# Edits to a minibinder against L-2,4-diaminobutyric acid acetyltransferase

The target is L-2,4-diaminobutyric acid acetyltransferase from Alphaproteobacteria.

Target sequence: MPDEATTLSGTDTVPDRSLPAGAADIQIGAPGPEDAAEIHALIAACPPLDTNSLYANLIQCTHFADSCAVARRGGKIVGWISGHRPPGKNDTYFLWQVAVHPDARGKSLPKRMLGDILSRRAQAGVSRLETSITRTNEASWGLFRSVASWLSAPLREELWFDRQRHFGGQHDTEFLVTIGPFAGPKSSG

Starting binder sequence: MTKEEKVELIRQKMKEYKRLYRSGELSEYELDDYKIELYAEAYAVSDYDIEKGDELFESLDKEV

Structure prediction before any mutation:
Amino acid sequence: MPDEATTLSGTDTVPDRSLPAGAADIQIGAPGPEDAAEIHALIAACPPLDTNSLYANLIQCTHFADSCAVARRGGKIVGWISGHRPPGKNDTYFLWQVAVHPDARGKSLPKRMLGDILSRRAQAGVSRLETSITRTNEASWGLFRSVASWLSAPLREELWFDRQRHFGGQHDTEFLVTIGPFAGPKSSG
Amino acid sequence: MTKEEKVELIRQKMKEYKRLYRSGELSEYELDDYKIELYAEAYAVSDYDIEKGDELFESLDKEV
Repeated sequence: MPDEATTLSGTDTVPDRSLPAGAADIQIGAPGPEDAAEIHALIAACPPLDTNSLYANLIQCTHFADSCAVARRGGKIVGWISGHRPPGKNDTYFLWQVAVHPDARGKSLPKRMLGDILSRRAQAGVSRLETSITRTNEASWGLFRSVASWLSAPLREELWFDRQRHFGGQHDTEFLVTIGPFAGPKSSG
Repeated sequence: MTKEEKVELIRQKMKEYKRLYRSGELSEYELDDYKIELYAEAYAVSDYDIEKGDELFESLDKEV
């Protein structure tokens, strides 16, 4: 019997992701409820980010887990993105916060985490990114200008939540930043 | 620092980061993160005007 009976030679090989040095030590994925306390602490360690209640972080890690991301190095959470699909905007992902531990800078974590989120089945059909930024939040403006370049998509801004009308004078005006349309985030190459 | 001095600082940082990248001393990820900081600085020095900040950054990026 000359037949080479080949049982399944499984190839669960993930496509090769050629990455710069040091990138392979960071794992990115969706959060779970056990992550919320560490995420809460990371946010507190990243001024000027507003903290959330721990309960809000727990809801993000459960109900919204498929639209959020954590980056881990050696089991430690060093990156976080929270966000969701706004109801009634089928093509849109809204990014709430991005936090990167200072020890994990230089690894392009915001774009890597955002790319992971946008590649998921839960984000199928997304062609627009929204976020909310105060006028003087220089770091966020720099990041999202860079994201627009990365996605090869226009960036537009408009007044969204007014200091006086919506915040009662307790918070600076928030501008809605829209990046899109884009064909999809760049995958690892 | 004057506005002109801040712009010159941005230019010198961009020159240095690109030099280190070309020599292999800086990874693509590191360069990306540093350019994000330079976007932020260009935005701030342009009085938080996105169009002016983009113009400044792009001009310096082409120059060096």

All structures and binding outcomes here are computed predictions, with no affinity measurements behind them.

## 1. Y48F

Binder edit Y48F is predicted to impair binding relative to the starting design, which remains the parent sequence (the best design so far). Loop residue Y48 rests against target R135, T136 and E138 and hydrogen-bonds to E138. Phenylalanine keeps this packing and reaches target W141, but has no hydroxyl for E138. The binder shifts, and its Y43 loses hydrogen bonds to target R135 and W141, suggesting that a polar group at position 48 steadies this region.

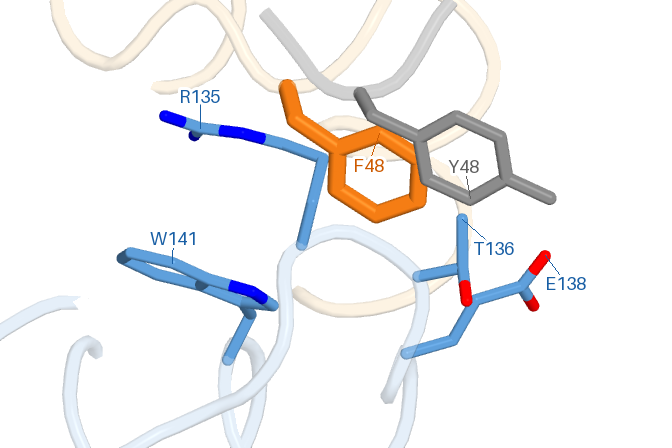
Y48F beside target R135, T136, E138 and W141, with the old side chain gray, the new one orange and target residues blue. The close-ups each come from a single predicted structure, whose polar contacts are dashed; some don't hold up in repeat predictions, and the text doesn't count them.

## 2. E28F and D32L

Together, E28F and D32L are predicted to impair binding severely. In the parent sequence, D32 on helix 2 hydrogen-bonds to target S108 and forms a salt bridge with K111, while binder E28 makes no lasting contact. The mutant docks differently, with F28 against target L151, F182 and A183, and L32 against target W150 and L151. Replacing two acids with hydrophobic side chains may draw the binder toward this nonpolar patch. Neither edit is kept.

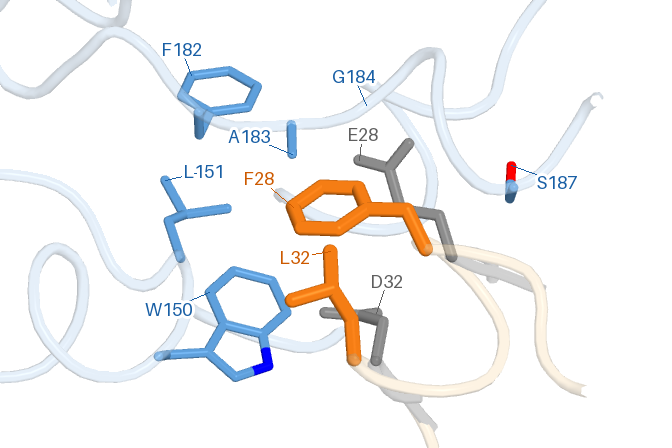
E28F and D32L near target W150, L151, F182 and A183, with the old binder superimposed on the mutant.

## 3. Y29L and Y39Q

The mutant carrying Y29L and Y39Q is predicted to have greatly impaired binding and is discarded. On binder helix 2, Y29 lies against target P20, A23, K107, S108 and R112, and Y39 covers target G142, R145 and S146. No reliable complex is obtained for the mutant. The smaller side chains probably cannot replace the broad aromatic surfaces, although their separate effects are unknown.

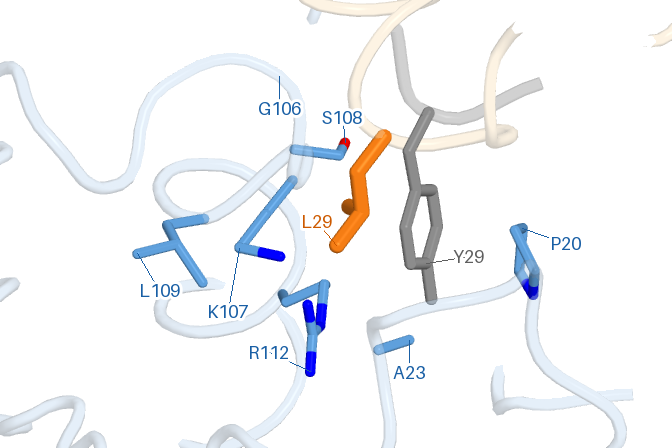
Y29L overlaid on the parent pose, near target P20, A23, K107, S108 and R112.

## 4. L26I and Y48H

L26I with Y48H is predicted to improve binding, and both enter the parent sequence. Binder loop position 26 has no persistent target contact before or after. H48 still packs against target R135, T136 and E138 and, unlike phenylalanine, preserves the hydrogen bond to E138, though the backbone bond to R135 disappears. Binder Y43 gains packing against target E138. A compact polar ring may fit better here, but the benefit cannot be assigned to either edit alone.

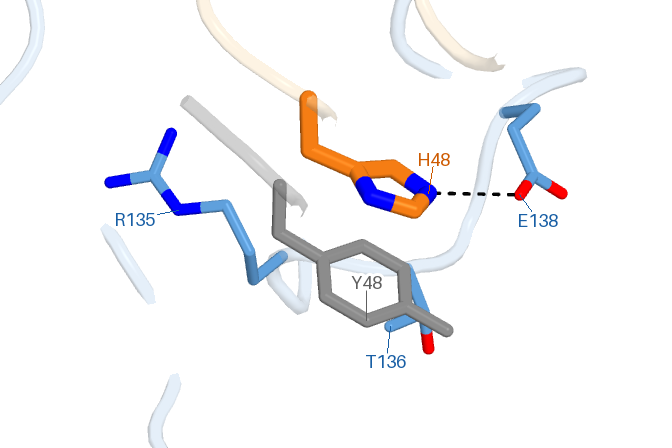
Y48H beside target R135, T136 and E138.

## 5. D33Y and I36T

Combining D33Y and I36T is predicted to be very harmful, so the parent sequence stands. Binder D33 hydrogen-bonds to the backbone of target loop residues G106, K107 and S108, while binder I36 meets G142, L143 and S146 on a target helix. The mutant cannot be placed with confidence. Tyrosine is probably a poor substitute for a small carboxylate gathering backbone amides, and threonine offers less nonpolar surface than isoleucine.

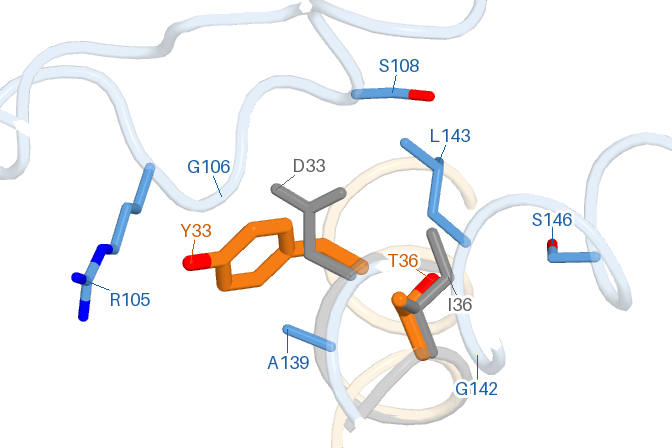
D33Y and I36T overlaid on the parent pose, near target G106, S108, G142, L143 and S146.

## 6. E25K and A40L

E25K and A40L are predicted to impair binding sharply and are dropped. Binder E25 is a loop residue without a regular target partner, whereas A40 on helix 2 sits against target E138. The mutant's docking is uncertain. Leucine may be too bulky for the space around alanine's methyl group, though an effect of the charge reversal cannot be excluded.

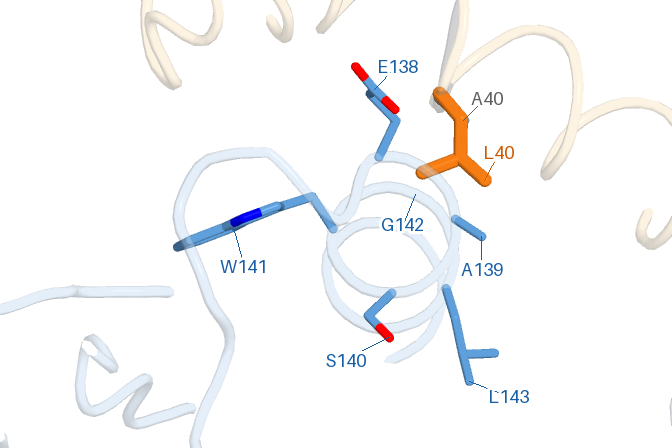
A40L overlaid on the parent pose, beside target residues E138 through L143.

## 7. S27T and Y29V

The pair S27T and Y29V is predicted to be harmful and is not retained. Binder S27 grazes target P20 and G106, but T27 holds no contact. V29 only brushes target K107 and S108, giving up tyrosine's extensive packing. As the binder moves, its E30 leaves target G106 and its D32 loses the bonds to target S108 and K111. As with Y29L, the result suggests that the large ring helps seat this end of helix 2.

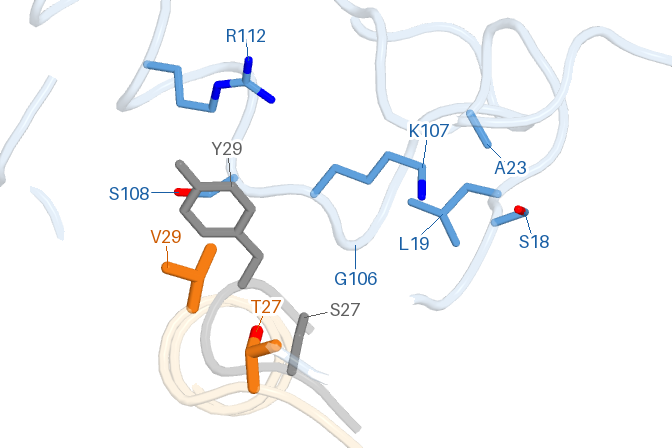
S27T and Y29V near target A23, G106, K107, S108 and R112.

## 8. E25R and I26H

With E25R and I26H, the prediction is impaired binding, leaving the parent sequence unchanged. Neither binder loop position engages the target consistently before or after. The pose nevertheless shifts: binder Y29 loses target A23, binder E30 loses its packing against target G106, and binder D33 loses its hydrogen bond to target K107. Direct contacts do not explain this; altered loop geometry is one possibility.

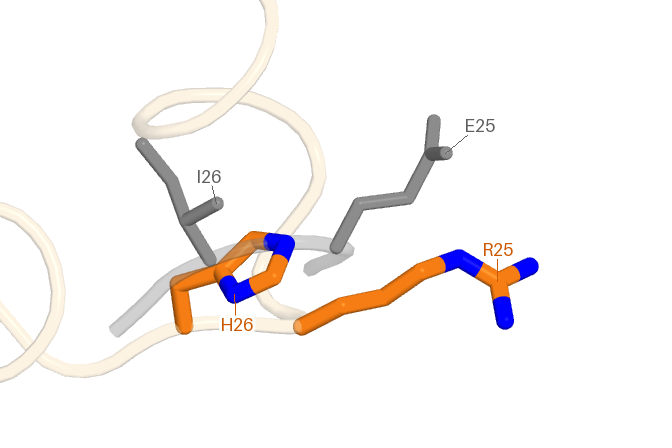
E25R and I26H, with the old binder superimposed on the mutant and no target residue near enough to draw.

## 9. G24M and E30V

G24M plus E30V is predicted to impair binding, and neither is carried forward. In a shifted pose, binder M24 reaches target R17, a contact glycine lacks. Binder V30 still touches target G106, but the backbone-to-backbone hydrogen bond made by E30 is gone. Valine's low helix propensity or the loss of a flexible loop glycine could be responsible.

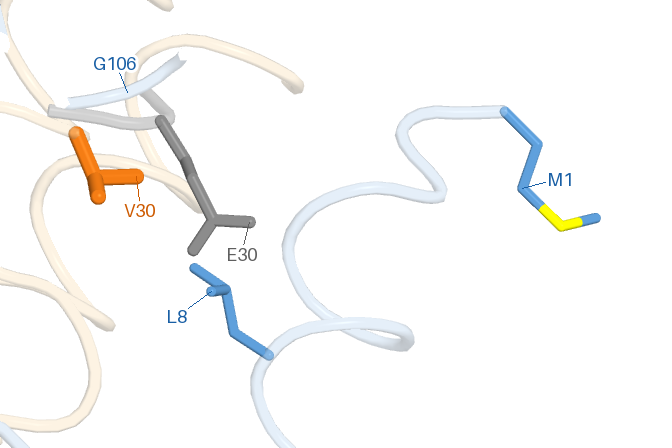
E30V with target M1, L8 and G106.

## 10. I36K and A40L

Introducing I36K and A40L is predicted to be highly harmful, and the mutant is set aside. In the parent sequence, I36 contacts target G142, L143 and S146, and A40 contacts target E138. The mutant yields no dependable binding geometry. Lysine would bring a charge against target L143, and leucine may again crowd the target helix. Both mutants containing A40L fare much worse, but neither isolates it.

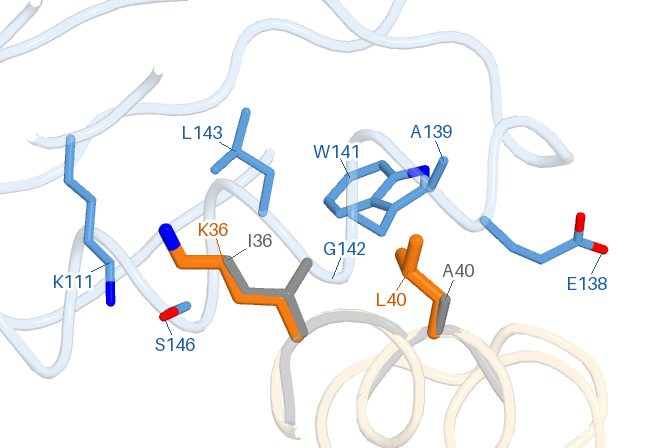
I36K and A40L overlaid on the parent pose, near target E138, G142, L143 and S146.

## 11. Y43K and H48S

For Y43K with H48S, a large impairment of binding is predicted, so neither edit is adopted. Binder K43 retains tyrosine's packing against target E138 and W141 and its bond to the R135 backbone, and adds a salt bridge to E138. However, the other hydrogen bonds to R135 and W141 vanish. Binder S48 still bonds to target E138 but loses histidine's packing. The pose shifts, and binder D32 gains a hydrogen bond to target S146. The new polar contacts apparently cannot compensate for removing both rings.

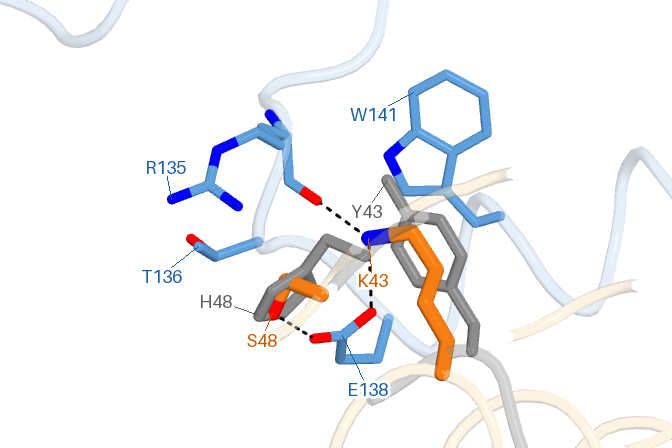
Y43K and H48S beside target R135, T136, E138 and W141.

## 12. D32W

D32W alone is predicted to be harmful and is not kept. Tryptophan exchanges aspartate's hydrogen bond to target S108 and salt bridge with K111 for packing against target S108, K111, L143, S146 and V147. The binder shifts: its Y29 backbone gains a bond to target S108, but its I36 leaves target S146 and its Y43 loses a hydrogen bond to target R135. Consistent with the D32L mutant, charge pairing seems more valuable here than hydrophobic bulk.

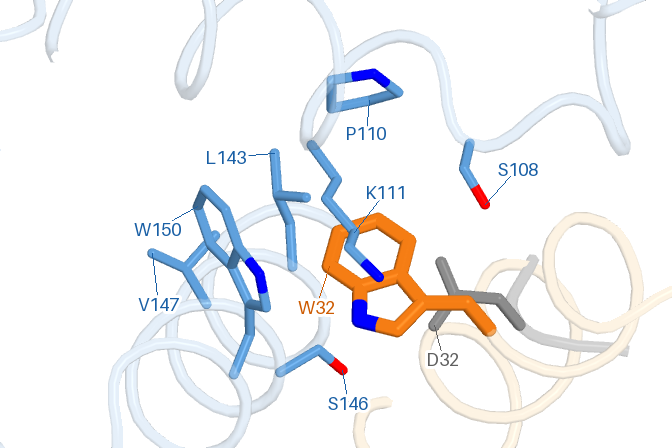
D32W among target S108, K111, L143, S146 and V147.

## 13. Y39F

Y39F is predicted to be helpful and joins the parent sequence. Before the edit, binder Y39 lies against target G142 and R145. Phenylalanine keeps both and adds S146, while binder I50 loses contact with target E157. The tyrosine hydroxyl has no hydrogen-bond partner on the target, so removing it may let the ring settle over the glycine without the cost of burying a polar group.

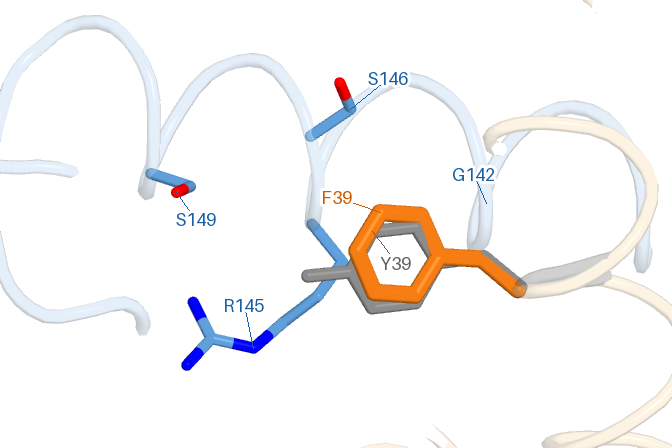
Y39F beside target G142, R145, S146 and S149.

## 14. S27D and I50Y

S27D and I50Y together are predicted to improve binding, and this mutant becomes the parent sequence. Binder loop position 27 trades a glancing contact with target G106 for packing against P20. On binder helix 3, I50 touches only target W141, whereas Y50 also spans target R145 and L155. Binder F57 now packs against target R145 in place of binder D54. The larger ring plausibly covers this surface more fully, although either edit could supply the gain.

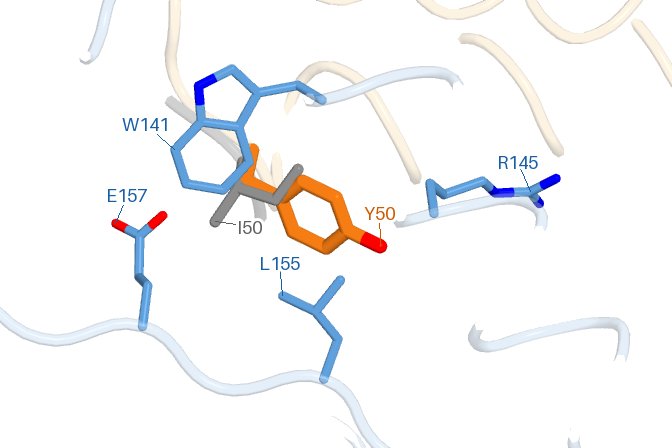
I50Y near target W141, R145, L155 and E157.

## 15. H48R

H48R is predicted to be harmless, leaving binding about the same, and the parent sequence keeps H48. Arginine preserves packing against target R135 and T136 and replaces histidine's hydrogen bond and packing at target E138 with a salt bridge. The two ways of engaging this glutamate appear roughly equivalent.

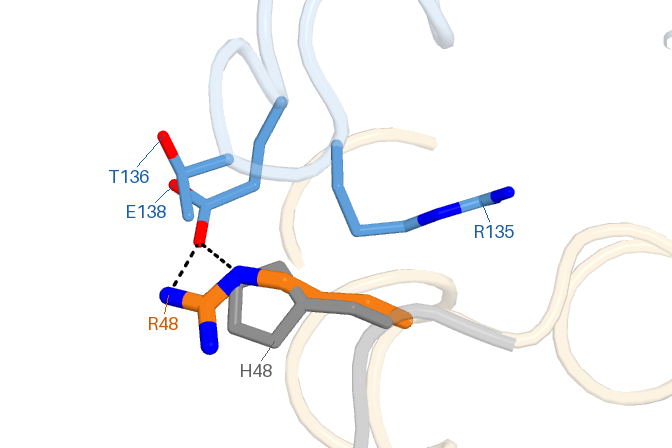
H48R beside target R135, T136 and E138.

## Final design and what the target favors

The best design carries L26I, S27D, Y39F, Y48H and I50Y. It has a confidently modelled interface and is predicted to bind far better than the starting design.

Final binder sequence: MTKEEKVELIRQKMKEYKRLYRSGEIDEYELDDYKIELFAEAYAVSDHDYEKGDELFESLDKEV

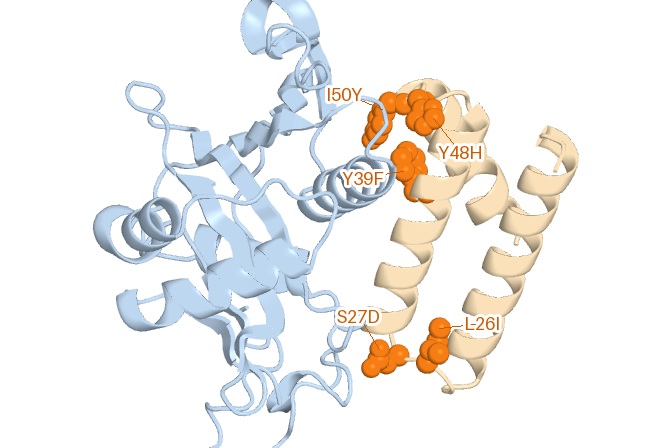
The whole final complex, with the target pale blue, the binder pale orange and side chains that differ from the start as orange spheres.

The predictions favor a binder whose helix 2 connects two target regions. At the target's G106–S108 loop, they favor a large aromatic at binder position 29 and aspartates at 32 and 33, which engage target K111 and the loop backbone, respectively. Along the target's E138–S146 helix, they favor a nonpolar residue at binder position 36, probably a small one at 40, phenylalanine at 39 and a hydrogen-bonding ring at 43. Beyond helix 2, position 48 suits histidine or arginine, which combine packing with a polar link to target E138. Tyrosine at 50, tested only alongside D27, extends coverage around target W141 and R145.

The predictions argue against replacing the interface rings with nonaromatic residues at 29, 39 or 43, making the acids at 30, 32 and 33 hydrophobic, or placing polar side chains at 36, although much of this rests on paired edits. Extra packing alone does not ensure better predicted binding, and even loop edits outside the interface can disturb the pose.